A tyrosine on a loop of the target, a plasmid-related protein, sat at the heart of this site, with side chains from a nanobody's framework and all three CDRs gathered around it. The structures and binding effects I describe may be plausible, but all were computed and none measured.

Here was the target: MRKKDHKMALRYDALQDYCDDPARTGDVQVILYAHYWKGFALAVLDGTTEHPVMDDKGRPYRFRTVEMALAELANISYLSDRIIIDRRMWWP

And here was the starting nanobody: QLQLVESGGGLVQAGGSMRLSCAASGSIRDDTSGWHRQAPGKQRELVAAIDPDETKYDDSVKGRFTISRDNTKNTVYLQMNSLKVEDTAVYYCARIAVRGRYNLYWGQGTQVTVSS

Predicted complex (target, then binder):
Amino acid sequence: MRKKDHKMALRYDALQDYCDDPARTGDVQVILYAHYWKGFALAVLDGTTEHPVMDDKGRPYRFRTVEMALAELANISYLSDRIIIDRRMWWP
Amino acid sequence: QLQLVESGGGLVQAGGSMRLSCAASGSIRDDTSGWHRQAPGKQRELVAAIDPDETKYDDSVKGRFTISRDNTKNTVYLQMNSLKVEDTAVYYCARIAVRGRYNLYWGQGTQVTVSS
């Protein structure tokens, strides 16, 4: 698989600051990767640069359900109103 | 960096058997591993997946294919029995890593061709 252009993973607790950066010129897109029965891994896309989001232990930040993702992400300003769900590997 | 290498593919007659292997360059102990396939002109589809607690199979292969793993060899297997022409595809292994720069890793693929 080809690597996408991205700088580094973001910590979830830094995501609000990332989105608040006045130098950025567009909305930050949310991507939820549905992985098998393991839930939804969080990434954000800024233009063509994708950043995986990590928890405080360096693991991919995951939501058990889309509803939990919506509820938790509602607390972060400047995310796009539309969320991409990549369902290619979803298997509940 | 984590690498996944598939092997075991080739040509087999319908009704035959074949075993695919996916060797990882690091521990697979806590990861979820899967096999996917892509036939010409079709989308890549899920075949089987395994984690420490459970396995799942696509209905089209249930009863014919078995996924397993050997943590001491860092290898995931797909035993394919009662093969059908419809099973012809490139088979890819995938790994959902517990840690790392990426949450998903793919192998390069191995061709399985089932002749009638």

That tyrosine was target Y36. Binder T32, H36, L46, A49 and I96 lay against it, and H36 added a hydrogen bond. CDR2 covered target W37, K38 and W91, while CDR3 reached toward target H6, H35, P60 and M89. Each trial made substitutions in the best binder so far, which I call the incumbent.

The first trial was A97D/R99S, in CDR3. A97 grazed target P60 and R62, and R99 hydrogen-bonded to the backbone of target K57. When the pair was introduced, the predicted verdict for binding was impairment. No reliable pose emerged, so I can only suggest that losing arginine's reach, or adding a carboxylate at the interface, was costly.

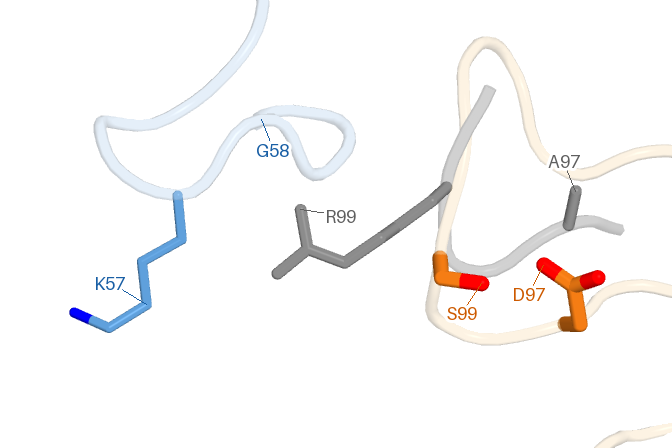
Binder A97D/R99S is shown near target K57 and G58, with old side chains gray, new ones orange and target residues blue. The close-ups each come from a single predicted structure, whose polar contacts are dashed; a bond that most other predictions lack is treated as absent in the text.

Trial 2 was Y102V/L104Y, further along CDR3, where Y102 rested on target H6 and L104 on target M89. With these substitutions, the binder was predicted to rank below the incumbent. Its placement was uncertain, and either the short, branched valine or the bulkier tyrosine could have fitted poorly in this loop.

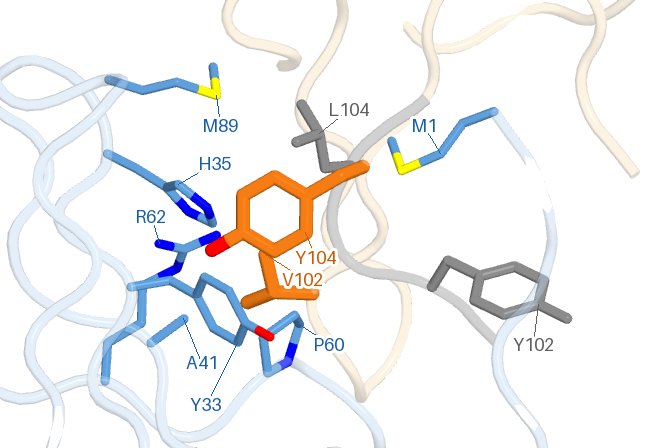
Y102V/L104Y is overlaid on the earlier pose, near target Y33, H35 and M89.

Trial 3, R101K/Y102V, changed the same tyrosine along with R101, which skimmed target H6, K7, P52 and M54. This variant was expected to bind far less strongly. There were no trustworthy contacts to inspect, though keeping a positive charge at 101 was apparently not enough.

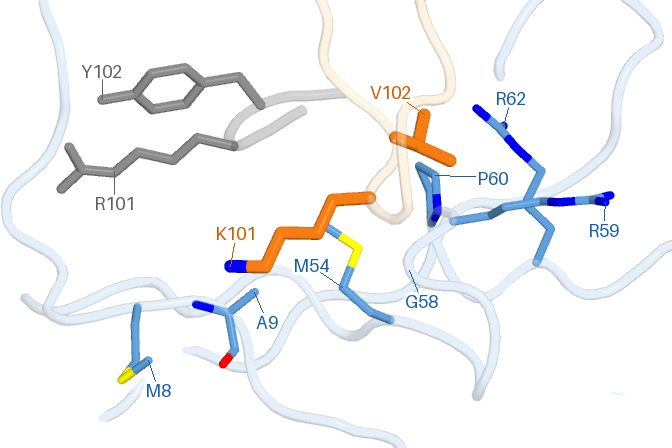
R101K/Y102V is overlaid on the earlier pose, near target M54, P60 and R62.

In trial 4, A94L/Y102G removed the ring that lay on target H6 and enlarged an alanine at the base of CDR3, just within reach of target Y36 and M89. With both applied, modelled binding was sharply reduced. The pose was unresolved; glycine may have loosened the loop, or leucine crowded its base.

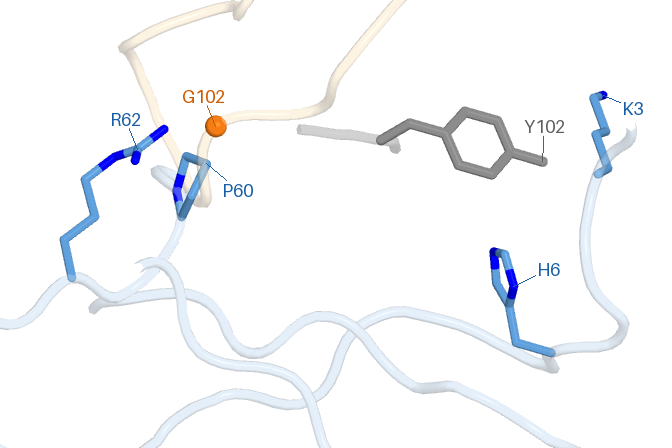
Y102G is overlaid on the earlier pose, near target K3, H6, P60 and R62.

Trial 5 moved to CDR2 with A49V/D58I. A49 nestled among target Y36, W37 and W91, whereas D58 only brushed W91. Against the incumbent, the pair was predicted to leave a much poorer binder. No convincing complex resulted. I suspect those rings left little room for valine, although exchanging aspartate for a greasy residue may also have mattered.

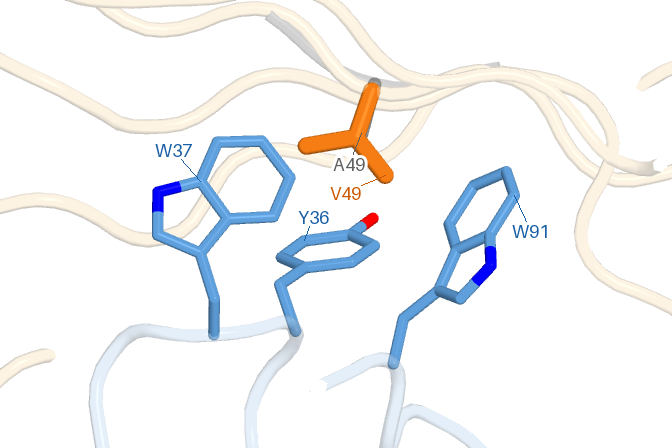
A49V is overlaid on the earlier pose, among target Y36, W37 and W91.

Trial 6 was a single substitution, K56V. This CDR2 lysine lay along target W37 and W91 and hydrogen-bonded to the backbone of target W91 and P92. Once valine was introduced, the computed verdict was severe impairment. The variant could not be placed with confidence. Lysine probably suited the spot because its long carbon chain can lie against tryptophan while its amine reaches backbone oxygens, and valine has neither the length nor the amine.

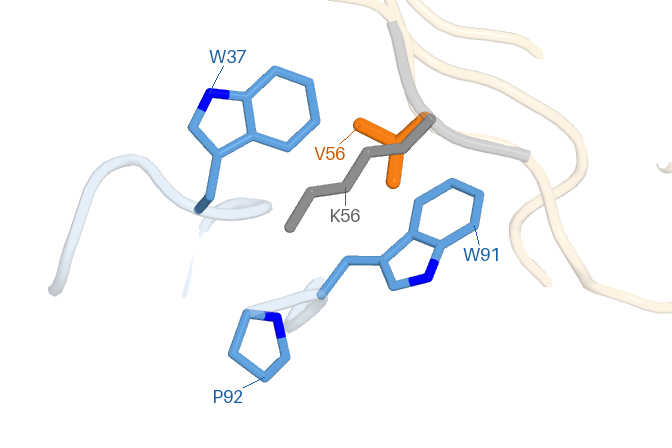
K56V is overlaid on the earlier pose, beside target W37, W91 and P92.

Trial 7, K56D/Y102R, reversed the charge of that lysine beside the tryptophans and replaced the tyrosine on target H6 with arginine. With these, the binder's predicted rank fell below the incumbent's. The geometry was again unclear. Aspartate plausibly shared valine's shortcomings, but the arginine's effect could not be separated out.

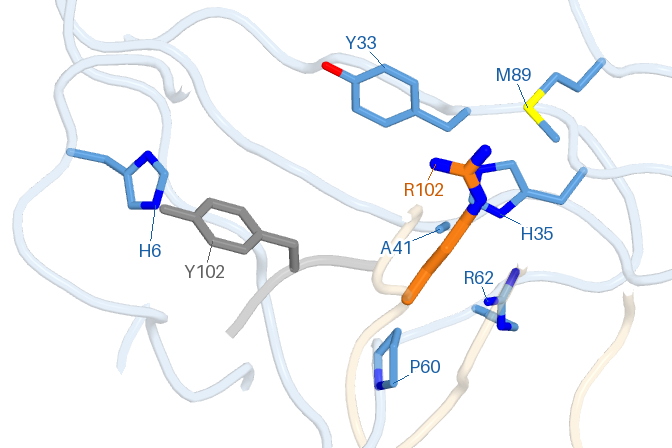
Y102R is overlaid on the earlier pose, near target H6, Y33 and H35.

Trial 8 was D51S/Y102G. D51, in CDR2, formed a salt bridge with target K38 and both touched and hydrogen-bonded to target W37; Y102 still met target H6. The variant was expected to bind much more weakly, and it had no dependable pose. Serine could not have kept the salt bridge, though the glycine was also a suspect.

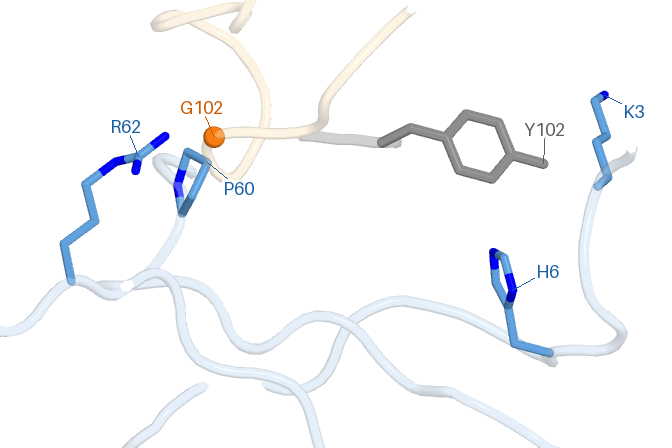
Y102G is set on the earlier pose, with target K3, H6, P60 and R62.

Trial 9 brought T32V/E54F. T32, in CDR1, leaned on target Y36, and E54, in CDR2, lay against target W37 and hydrogen-bonded to it. With the pair applied, predicted binding was greatly reduced. No clear arrangement emerged. Both substitutions stripped away polar groups, so perhaps this aromatic patch needed more than hydrophobic neighbours.

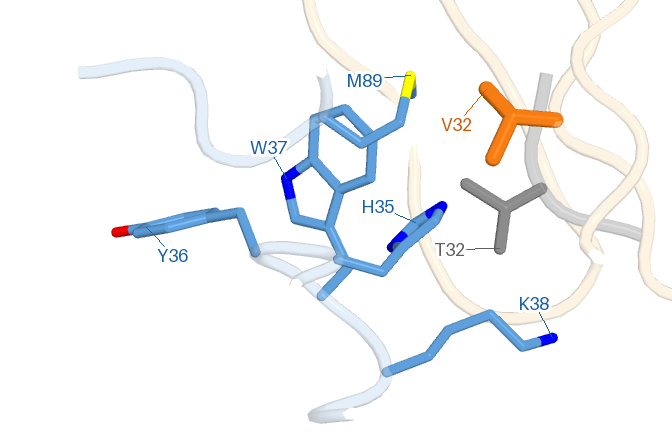
T32V is shown with target Y36, W37 and K38.

Trial 10, still on the starting design, was N103L, at a CDR3 asparagine that contacted target H35 and P60. Against the incumbent, it was predicted to give a better binder, and it was carried forward. Curiously, the leucine had no steady target contact. The pose shifted, bringing binder R101 onto target E50 and binder Y102 onto target Y33 and H35. Meanwhile, binder L46 left target M89, and the hydrogen bonds from binder D51 to target W37 and from binder K56 to the backbone of target W91 disappeared. The benefit was probably indirect, through a reseating of CDR3.

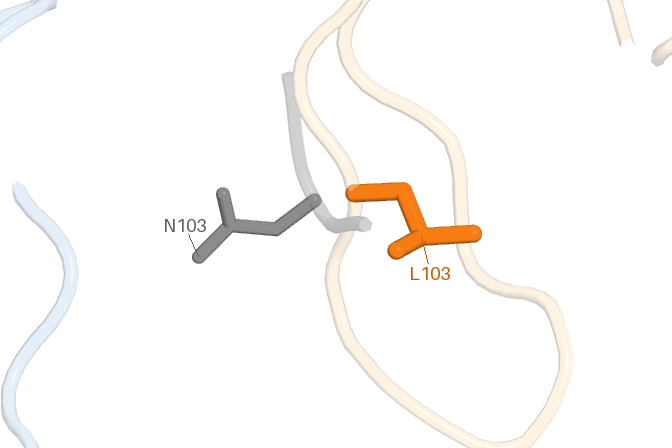
N103L is shown with the old binder laid onto the new pose and no target residue near enough to draw.

Trial 11 made D51E in this new incumbent, lengthening the acid that paired with target K38. With glutamate introduced, the predicted verdict was a large impairment. There was no credible pose, but since the charge was unchanged, the likely issue was where the carboxylate sat.

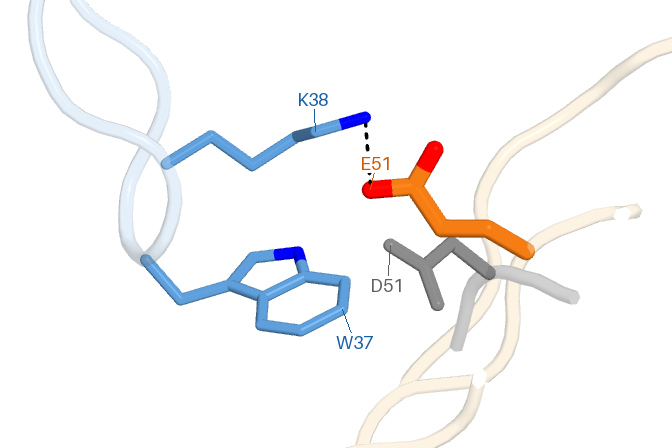
D51E is shown beside target W37 and K38.

Trial 12 was S33G/V98I. S33, in CDR1, made glancing contact with target Y36, and V98, in CDR3, sat against target P52. With these, the binder ranked far below the incumbent in the predictions. Its position was too uncertain to explain why; extra flexibility in CDR1 and extra bulk in CDR3 were both possibilities.

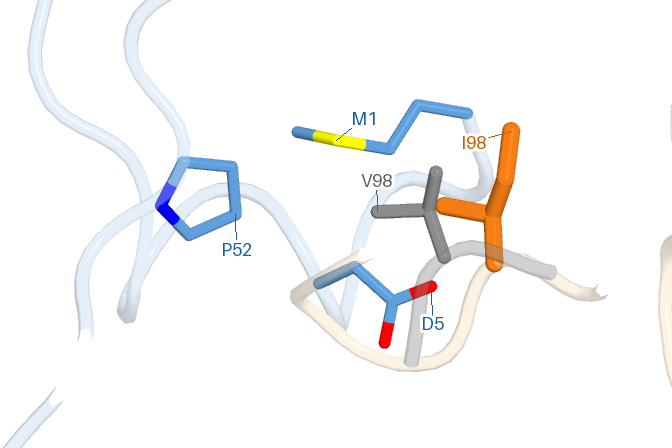
V98I is overlaid on the earlier pose, near target M1, D5 and P52.

Trial 13, S33D/R101P, changed that same serine at the edge of target Y36 and the arginine now resting on target E50. The variant was predicted to bind more strongly, and it became the incumbent. D33 still only grazed Y36, and P101 still met E50, so the contacts did not explain the gain. Proline may have stiffened CDR3 in a useful shape, but neither substitution was tested alone.

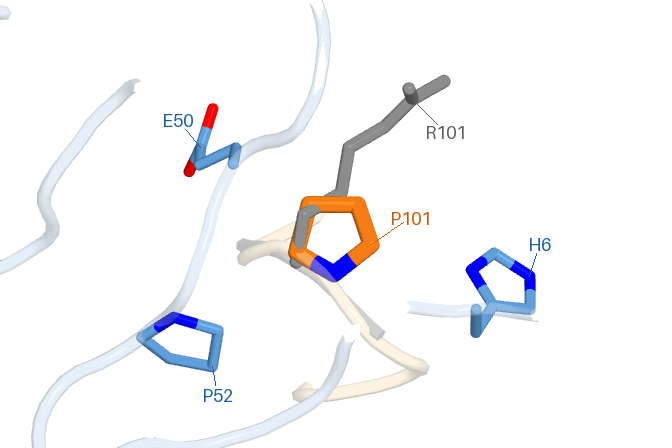
R101P is shown with target H6, E50 and P52.

Trial 14 was K56D/Y102F. At this stage K56 lay against target W37, and Y102 was surrounded by target Y33, H35, A41, P52 and P60. With both applied, computed binding was heavily reduced, and the pose was indeterminate. That echoed the earlier losses at position 56, although removing the tyrosine hydroxyl might have contributed.

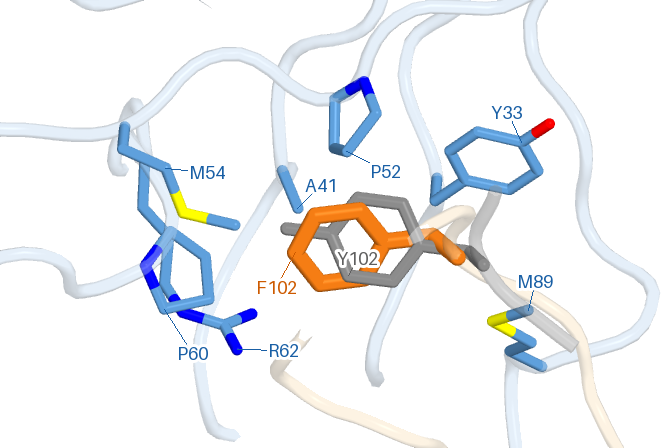
Y102F is shown among target Y33, A41, P52 and P60.

In trial 15, R99T/P101F replaced an arginine that by now had no lasting target contact, and the proline on target E50. Against the incumbent, this was predicted to leave a far poorer binder. T99 found no steady partner either, while F101 settled on target A9 and P52. The pose moved, with binder Y102 gaining target M54 and binder H36 losing its packing against target Y36. The new contacts may have come at the expense of the central ones.

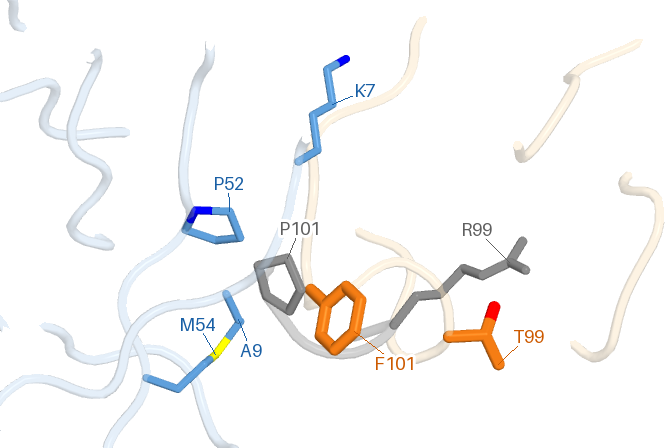
R99T/P101F is shown near target A9, P52 and M54, with the old binder laid onto the new pose.

Trial 16, Y102L/L104Y, swapped two CDR3 side chains. Y102 occupied the patch formed by target Y33, H35, A41, P52 and P60, and L104 touched target R88 and M89. With the swap, the binder was predicted to rank above the incumbent, and it took over. L102 now met target H6, while Y104 lay against target Y33, H35 and M89 and hydrogen-bonded to target R88. Binder I96 also gained contact with target K38. Tyrosine's broad ring and hydrogen-bonding ability plausibly suited position 104. Remember, though, that L104Y was part of a losing pair in trial 2, so its value may have depended on its neighbours.

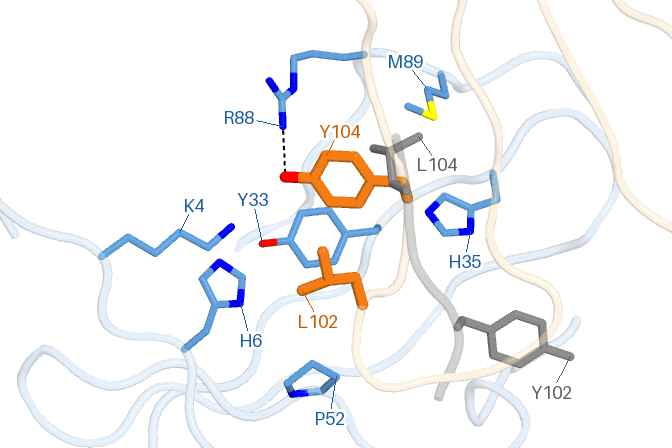
Y102L/L104Y is shown near target H6, Y33, H35, R88 and M89, with the old binder laid onto the new pose.

Trial 17 was I96V/L103T. I96, in CDR3, touched target H35, Y36 and K38, and L103 had by now moved onto target Y33, A41, P52 and P60. When these were introduced, the modelled verdict was impairment. V96 lost K38, and T103 retained only P60. A small, polar threonine probably covered that largely hydrophobic patch less well than leucine.

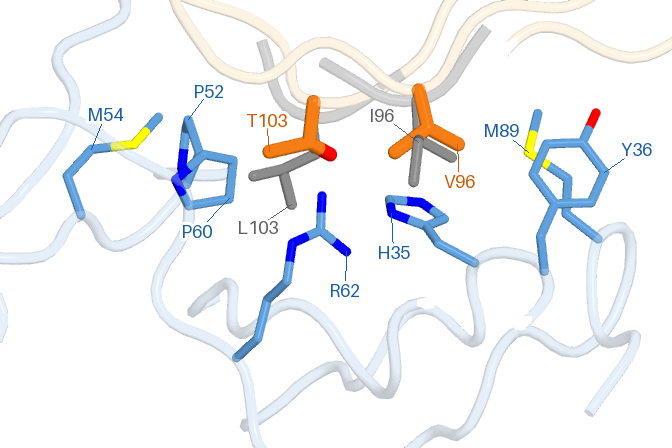
I96V/L103T is shown with target H35, Y36, P52 and P60.

Trial 18 made I96V alone, trimming the isoleucine that spanned target H35, Y36 and K38. This variant was expected to bind about as strongly as the incumbent, which stayed in place. Valine again kept H35 and Y36 and lost K38. That contact therefore seemed dispensable, pointing to L103T as the main cost in the previous trial.

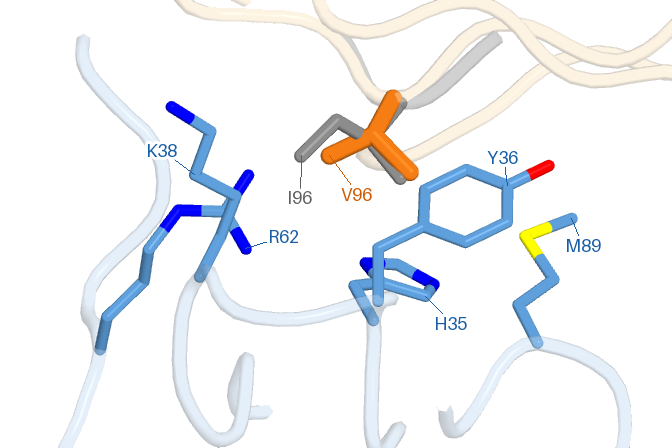
I96V is shown beside target H35, Y36 and K38.

Trial 19 was A97D, at an alanine whose backbone now hydrogen-bonded to target R62. With it applied, predicted binding was reduced. D97 lost that bond and merely brushed target P60, and a backbone hydrogen bond between binder G100 and target G58 vanished too. You might expect an acid to be welcome near arginine, but it apparently disturbed how the loop's backbone lay.

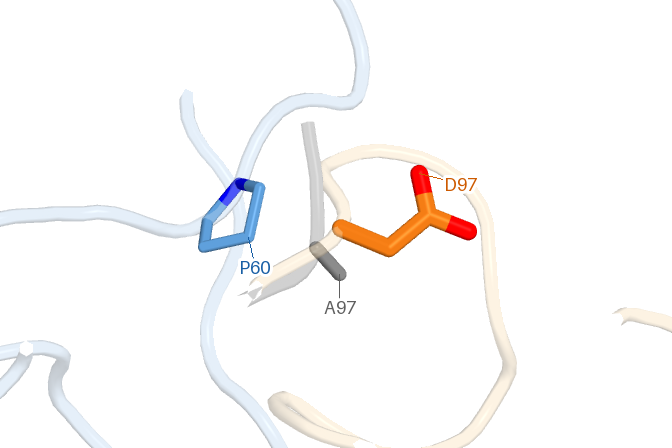
A97D is shown near target P60.

The best design overall was thus the one from trial 16, carrying S33D/R101P/Y102L/N103L/L104Y. It was predicted to bind far better than the start, with moderate confidence in the modelled interface.

Its sequence was: QLQLVESGGGLVQAGGSMRLSCAASGSIRDDTDGWHRQAPGKQRELVAAIDPDETKYDDSVKGRFTISRDNTKNTVYLQMNSLKVEDTAVYYCARIAVRGPLLYYWGQGTQVTVSS

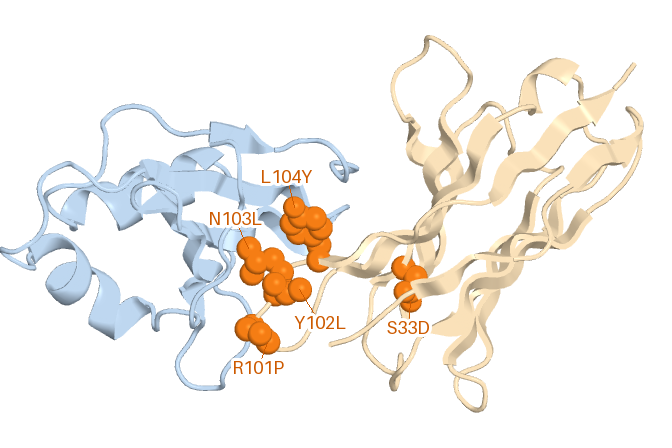
The whole final complex is shown with the target pale blue, the binder pale orange and the substituted side chains as orange spheres.

So what did this target want? Around target Y36, W37 and W91, the predictions favored keeping a close, partly polar fit. The clearest cases were a long lysine at binder 56, lying along the tryptophans, and a short aspartate at binder 51, facing target K38. Binder T32, A49 and E54 also seemed worth keeping, though they were changed only in pairs. Framework H36, L46 and W106 covered target M89 and went untested.

In CDR3, the predictions favored isoleucine or valine at 96, alanine at 97 with the loop's backbone hydrogen bonds intact, and a hydrophobic leucine at 103 for target Y33, A41, P52 and P60. They favored binder P101 together with D33, and L102 together with a tyrosine at 104 that reached target R88. What they argued against was shortening the lysine at 56, lengthening the acid at 51, putting aspartate at 97, and making 103 small and polar.